# Antibody changes against a PIN domain-containing protein from Cyanophyceae

Target sequence: MADKIFIDTAAWIALLNSRDALHDKARLIMDNLMKQKHPLITTEFVLMEVADAISSPTVRSKTIDFIDNLLSLPILLIIPASQDLWKAGWQFYKQRPDKEWGLTESVL

Starting antibody Fv, numbered sequentially along each chain: VH: QVQLQESGGGLVQPRGSLKLSCAASGFDFDYYYMNWVRQAPGKGLEWVARIDLKSLGYATYYADSVRDRFTISRDDSQSMLYLQMNNLKTEDTGIYYCVRDWLGYDDNYWGQGTTLTVSS VL: DIQLTQSPSSLAVSAGEKVTMNCKSSQNLLFILLEKDYLAWYRQKPGQSPKLLIYWASDRASGVPDRFTGSGSGTDFTLTISSVQAEDLAVYYCKQGSPRPTFGGGTKLEIK

Here is the predicted structure of the unmutated complex.
């Protein structure tokens, strides 16, 4: 059973924004994760942050399509915003000395 | 090794009913989108129906030509795909393929097909 | 639904010749997450089930010879066979991969 890879806001923005310095690398990593059916995890908090960060009128439709692509990915678990999520995420933060926990660490 | 074996085809009169089955083996069936694709004699390929994974709520999609007459379903515990076909028409005649798909990657696989003939 | 129009409907060439066939989509097929076009090419030899040749517009499926090349983007796509072999006698279909996938009408390739 493969560990889930957490994808944070910076990683999603690298995928969405074609002018991000890590865009090409992030895209290649995502393509490989999709081919391998590797389990992915993110949160509604993260996706709201992505939408807020890249929502100008000139790119709004691209951002909408991008988020819609994510909602249709069977390997991506999107954890709902909740108090339980906050508590769990804080415990992981405190217990995370050397674990790799997301696409951002692989990209950056 | 991956195998998809369709069965249940045959000769049926117009307005009749028939249920096709597809037995899957050699892979984790519940991890894949499953489709039925048909081909009338001497004609091209026509997508018929799709059913998504459990994680996507087993959502179903149908070609307009078969909507409300055909029902796609799956049994992940038995690794079986089904197509219930009601109110059959002569234009439903053809070979029906069971098709495995994973987001369009090189993980696509087609069975050998089963033949349905709708004729008076 | 997304309409795929293939051209030509048929063609005949001599072995060794270059073949180009086209697929035009009624809608842009870009899958933004991957920046790849969600279009595939299949080959169906006489009496056989279809076999995947090209996926994501330009990626060659495993075991497919390098004489097969997929190209194009957005709404206009091309399958090229650089040096046709006798075994390439088949009907070729393009397919788009949305939740409601559709096929083109096919291009029949004959070898003179």

All structures and binding effects described here are computed, and none has been measured.

## Around target P74 and K35

What follows from changing Y to F at heavy-chain position 33, in CDR-H1, where the tyrosine rests against target P74?

Prediction: Binding is improved in the model, and this mutant replaces the starting design as the reference. F33 keeps the contact with P74, although heavy-chain L103 loses touch with target M34. The tyrosine hydroxyl has no hydrogen bond to the target, so a plain aromatic ring probably suits the nonpolar proline better.

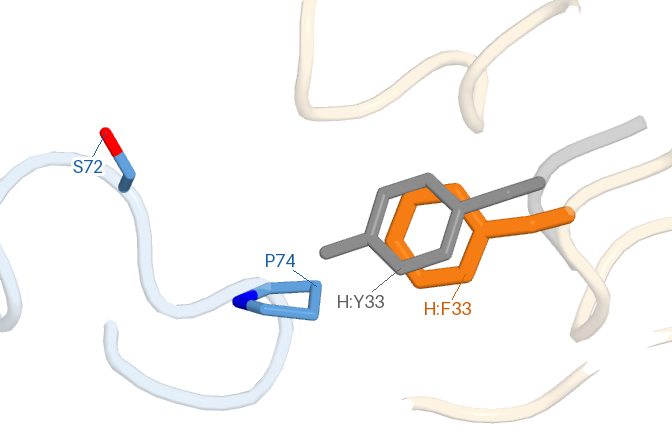
Y to F at heavy-chain position 33 beside target S72 and P74, with the old side chain gray, the new one orange and the target's residues blue. Throughout, dashed lines are the polar contacts of just the one model drawn; the discussion ignores those that don't recur across predictions.

Light-chain Y55, a framework residue, forms a hydrogen bond with target K35. How does a change of Y to W at position 55 fare?

Prediction: The mutant is far less likely to bind, by the model, and is dropped. It cannot be placed reliably on the target, so its contacts are unknown. Tryptophan is bulkier and lacks the hydroxyl that could accept a hydrogen bond from lysine, and either difference might be responsible.

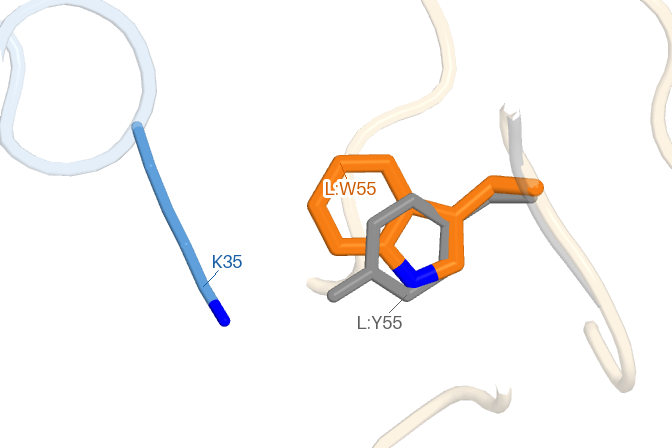
Y to W at light-chain position 55 near target K35, with the mutant laid onto the reference's pose.

In CDR-H3, heavy-chain Y105 hydrogen-bonds to target D31 and lies against D31, M34 and K35. What is the effect of Y to D at position 105?

Prediction: The change is predicted to be severely damaging, and the reference stays. D105 only grazes target K37, and light-chain K36 loses its salt bridge with target D31. Aspartate probably fails because it can neither cover this stretch of helix nor donate a hydrogen bond, and it brings a negative charge toward an acidic residue.

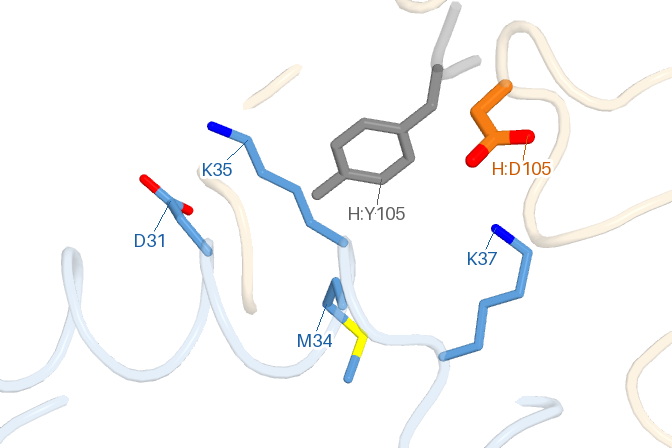
Y to D at heavy-chain position 105, with target D31, M34, K35 and K37.

## The CDR-H2 loop

Heavy-chain L53 sits against target P74. What happens with L to P at position 53?

Prediction: Predicted binding is improved, and the mutant becomes the reference. P53 itself hardly reaches P74, but heavy-chain S55 now lies against that residue and hydrogen-bonds to its backbone. Light-chain I32 also gains a hydrogen bond from its own backbone to target N69. Proline restricts backbone motion, so it may help by holding the loop in a shape that presents S55 to the target.

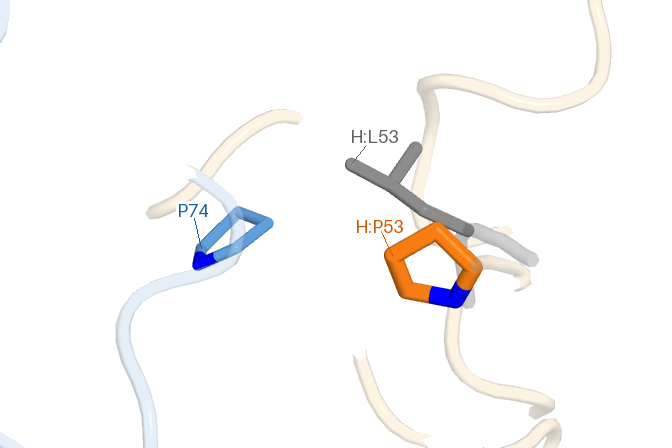
L to P at heavy-chain position 53, next to target P74.

Heavy-chain G57 has no lasting contact with the target. What does G to N at position 57 do?

Prediction: Modelled binding is essentially unchanged, and glycine is kept. N57 finds no steady partner on the target either. Asparagine can adopt some of the backbone shapes usually taken by glycine, which may be why the loop accepts it.

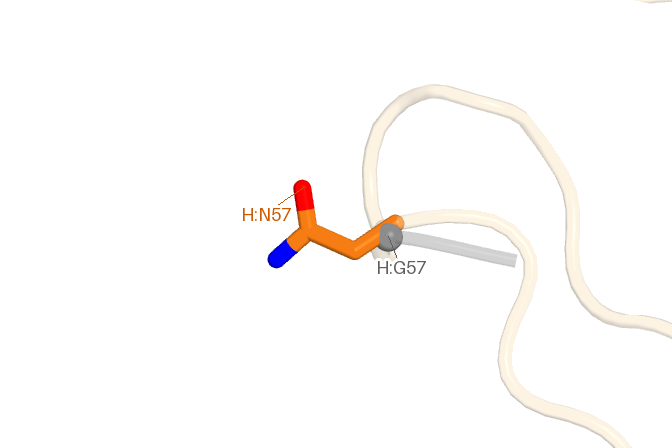
G to N at heavy-chain position 57, with no target residue close enough to be drawn.

Heavy-chain L56 leans on target S72 and P74. How does the model respond to L to Q at position 56?

Prediction: Predicted binding is reduced, so leucine stays. Q56 still touches P74 and forms a hydrogen bond with the backbone of S72. However, heavy-chain S55 no longer nestles against P74, nor light-chain L33 against target N69. The new hydrogen bond apparently does not repay the loss of a nonpolar fit, perhaps because a polar amide must shed water to make it.

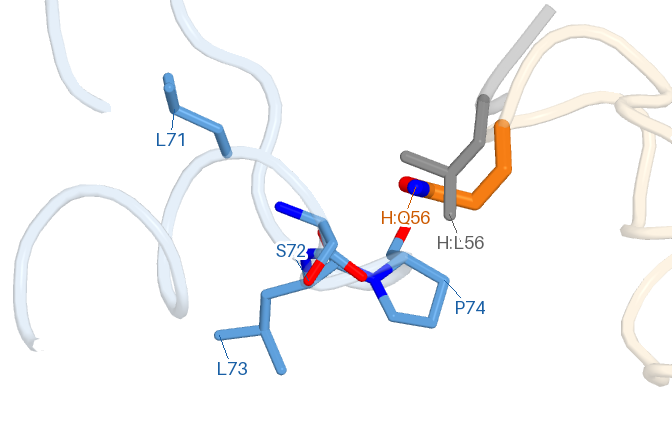
L to Q at heavy-chain position 56, with target L71, S72, L73 and P74.

## CDR-L1 and the heavy-chain aromatic residues

In CDR-L1, light-chain I32 touches target K62 and F66, and its backbone hydrogen-bonds to target N69. What comes of I to V at position 32?

Prediction: The change is predicted to be advantageous and is carried into the reference. V32 retains these interactions and also meets target D65. Valine has the same branching near the backbone but one carbon fewer, which may let the loop settle more snugly against the helix.

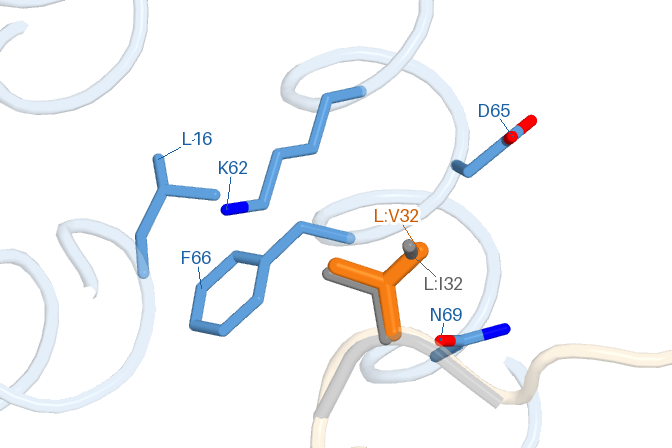
I to V at light-chain position 32, among target L16, K62, D65, F66 and N69.

Heavy-chain F33 lies against target P74. What is the result of F to W at position 33?

Prediction: By the model, this mutant is less likely to bind, and phenylalanine remains. W33 still contacts P74, but heavy-chain L103 loses that residue and light-chain L33 loses target M30. The larger ring may nudge neighbouring loops out of place. Since phenylalanine also outperforms tyrosine, the site seems to prefer a compact ring without polar groups.

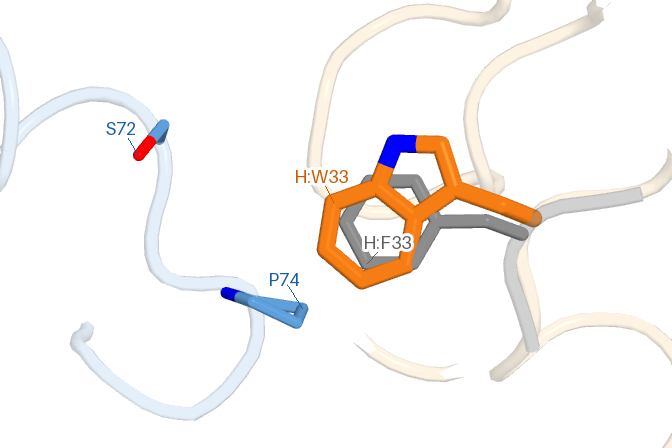
F to W at heavy-chain position 33, beside target S72 and P74.

Light-chain L33 is surrounded by target M30, F66, N69, L70 and L73, and its backbone hydrogen-bonds to N69. What does L to S at position 33 bring?

Prediction: Predicted binding is greatly reduced, and the change is discarded. The model reaches no dependable arrangement of the complex. Leucine fills a largely hydrophobic pocket, which a small, polar serine would presumably leave mostly empty. Serine has the same backbone atoms, so the side chain looks like the important part.

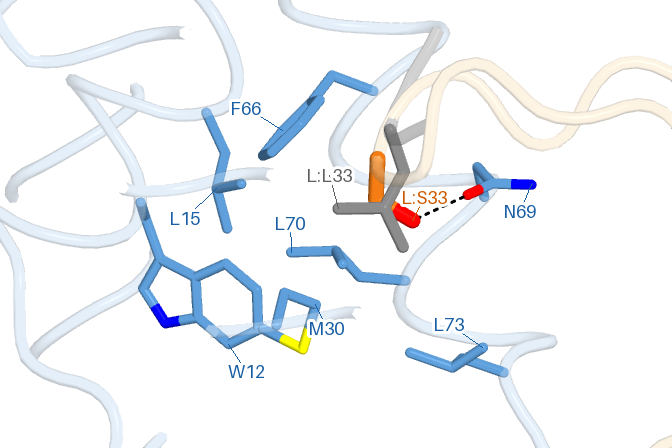
L to S at light-chain position 33, with target residues including M30, F66, N69, L70 and L73.

Heavy-chain Y105 hydrogen-bonds to target D31 while covering M34 and K35. How does Y to F at position 105 compare with the reference?

Prediction: The mutant is much less likely to bind, by the model, and tyrosine is retained. No trustworthy pose emerges. Only the hydroxyl is removed, which points to the hydrogen bond with D31, something neither phenylalanine nor aspartate can donate. The same change helps at heavy-chain position 33, where the hydroxyl has no partner on the target.

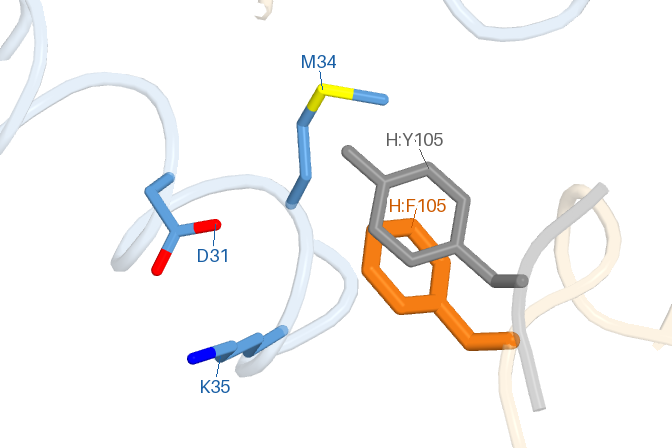
Y to F at heavy-chain position 105, with target D31, M34 and K35.

## Target K37 and the surrounding antibody loops

Heavy-chain Y32, in CDR-H1, rests against target K37. What follows from Y to V at position 32?

Prediction: The change is predicted to be tolerated, with no clear gain, so the reference stands. V32 has no steady target contact, while heavy-chain L103 picks up target L73 and heavy-chain Y105 fits more closely against target D31. Either the ring's contact with K37 is worth little, or these gains offset its loss.

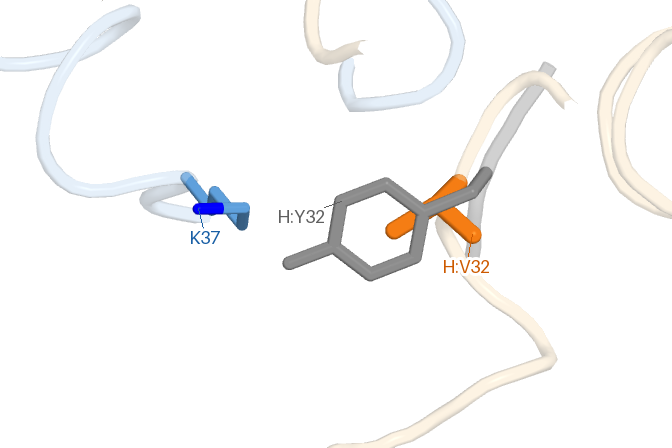
Y to V at heavy-chain position 32, near target K37.

Light-chain L34 lies across target D31 and M34. What is the effect of L to P at position 34?

Prediction: The model finds this change highly damaging, and it is not kept. P34 merely brushes target R27, D31 and M34. Light-chain V32 loses its contact with target D65 and its backbone hydrogen bond to N69, and heavy-chain S55 loses its hydrogen bond to target P74. Proline has less reach than leucine and no backbone NH, so it probably both uncovers M34 and distorts CDR-L1.

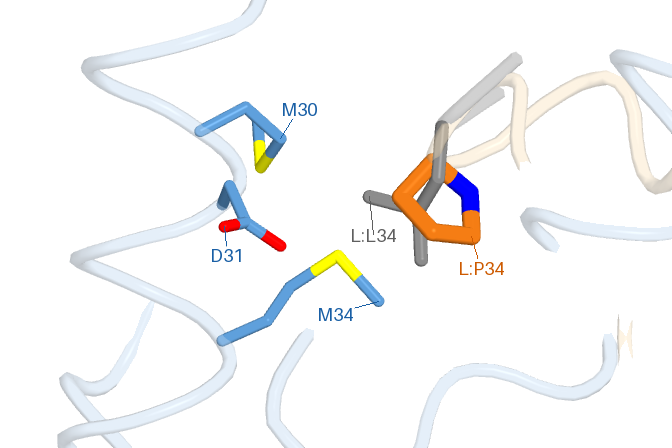
L to P at light-chain position 34, with target M30, D31 and M34.

Heavy-chain G57 still has no steady target contact. What does G to N at position 57 do now that the reference carries light-chain V32?

Prediction: Once again predicted binding is about unchanged, and glycine stays. N57 remains without a stable contact, consistent with a position outside the interface.

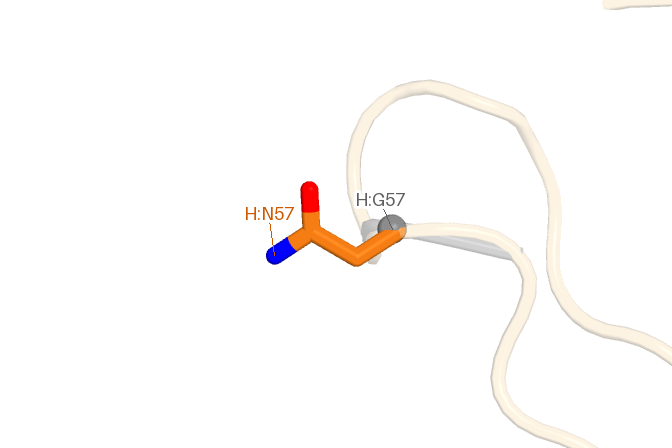
G to N at heavy-chain position 57, where no target residue is near enough to be shown.

How does Y to N at heavy-chain position 32 fare, replacing the ring that lies against target K37?

Prediction: The mutant is about as likely to bind as the reference, by the model, and is not adopted. N32 makes only glancing contact with K37. Heavy-chain L103 gains target L73, while heavy-chain R100 comes close to the similarly charged K37. With both valine and asparagine tolerated, the ring appears dispensable.

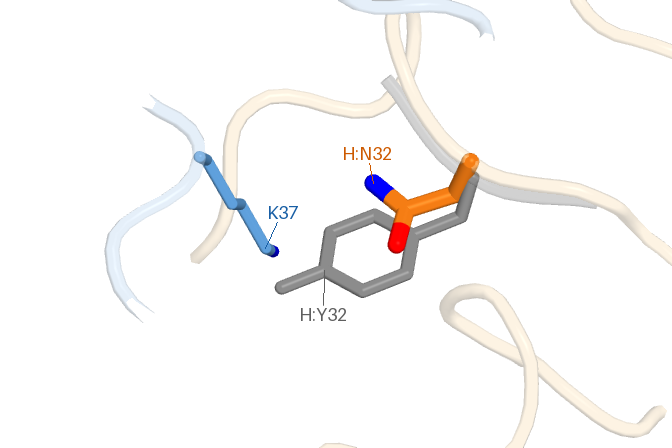
Y to N at heavy-chain position 32, near target K37.

In CDR-H2, heavy-chain S55 touches target P74 and hydrogen-bonds to its backbone. What happens with S to D at position 55?

Prediction: Predicted binding is sharply reduced, and serine stays. The contacts rearrange: D55 and heavy-chain Y31 meet target M1, with Y31 hydrogen-bonding to its backbone, and heavy-chain L56 trades target S72 for I75. Heavy-chain W102 loses target P74, and light-chain F31 loses target N69. Proline's backbone offers only a carbonyl oxygen for hydrogen bonding, so a likely cause is that serine can donate to it while a charged aspartate cannot.

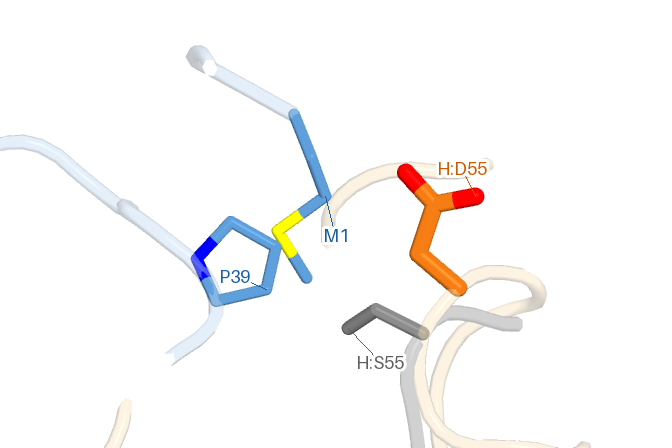
S to D at heavy-chain position 55 with target M1 and P39, the reference antibody being laid onto the new pose.

## What the target asks of a binder

The best design carries Y to F at heavy-chain position 33, L to P at heavy-chain position 53 and I to V at light-chain position 32. Its predicted binding is greatly improved over the start, and its interface is modelled with confidence.

Final sequence: VH: QVQLQESGGGLVQPRGSLKLSCAASGFDFDYYFMNWVRQAPGKGLEWVARIDPKSLGYATYYADSVRDRFTISRDDSQSMLYLQMNNLKTEDTGIYYCVRDWLGYDDNYWGQGTTLTVSS VL: DIQLTQSPSSLAVSAGEKVTMNCKSSQNLLFVLLEKDYLAWYRQKPGQSPKLLIYWASDRASGVPDRFTGSGSGTDFTLTISSVQAEDLAVYYCKQGSPRPTFGGGTKLEIK

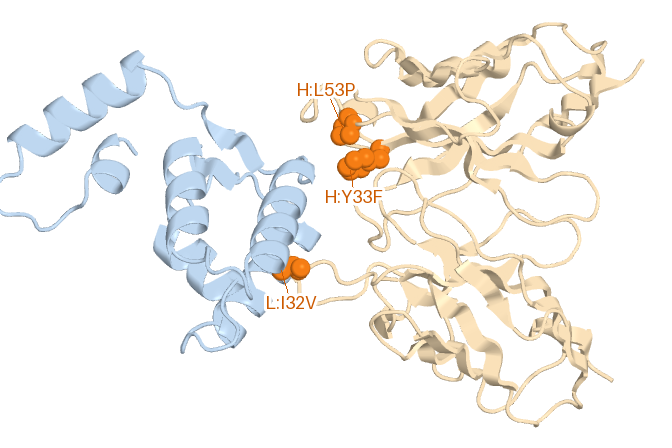
The whole final complex, with the target pale blue, the antibody pale orange and the side chains that differ from the start as orange spheres.

Around target P74, the predictions favor nonpolar side chains of moderate size, with phenylalanine at heavy-chain position 33 and leucine at 56. They also favor a small hydrogen-bond donor at heavy-chain position 55 and proline at 53, which probably shapes the loop.

Along the target's helices, they favor leucine at light-chain position 33 for the pocket lined by target M30, F66, L70 and L73, flanked by valine at 32 and leucine at 34. Near target D31 and K35, they favor tyrosine at both heavy-chain position 105 and light-chain position 55, although the latter's hydrogen bond is not among the final contacts.

Heavy-chain W102 covers target M34, K37, P74 and I75. Salt bridges join heavy-chain D107 to target K37, light-chain E35 to target R27, and light-chain K36 to target D31. These antibody residues are never changed, so their importance is untested. Heavy-chain positions 32 and 57 tolerate the changes tried.

The predictions argue against removing the hydroxyl of heavy-chain Y105, putting aspartate at heavy-chain position 55 or 105, or putting glutamine at 56. They also disfavor tryptophan at heavy-chain position 33 or light-chain position 55, serine at light-chain position 33, and proline at light-chain position 34.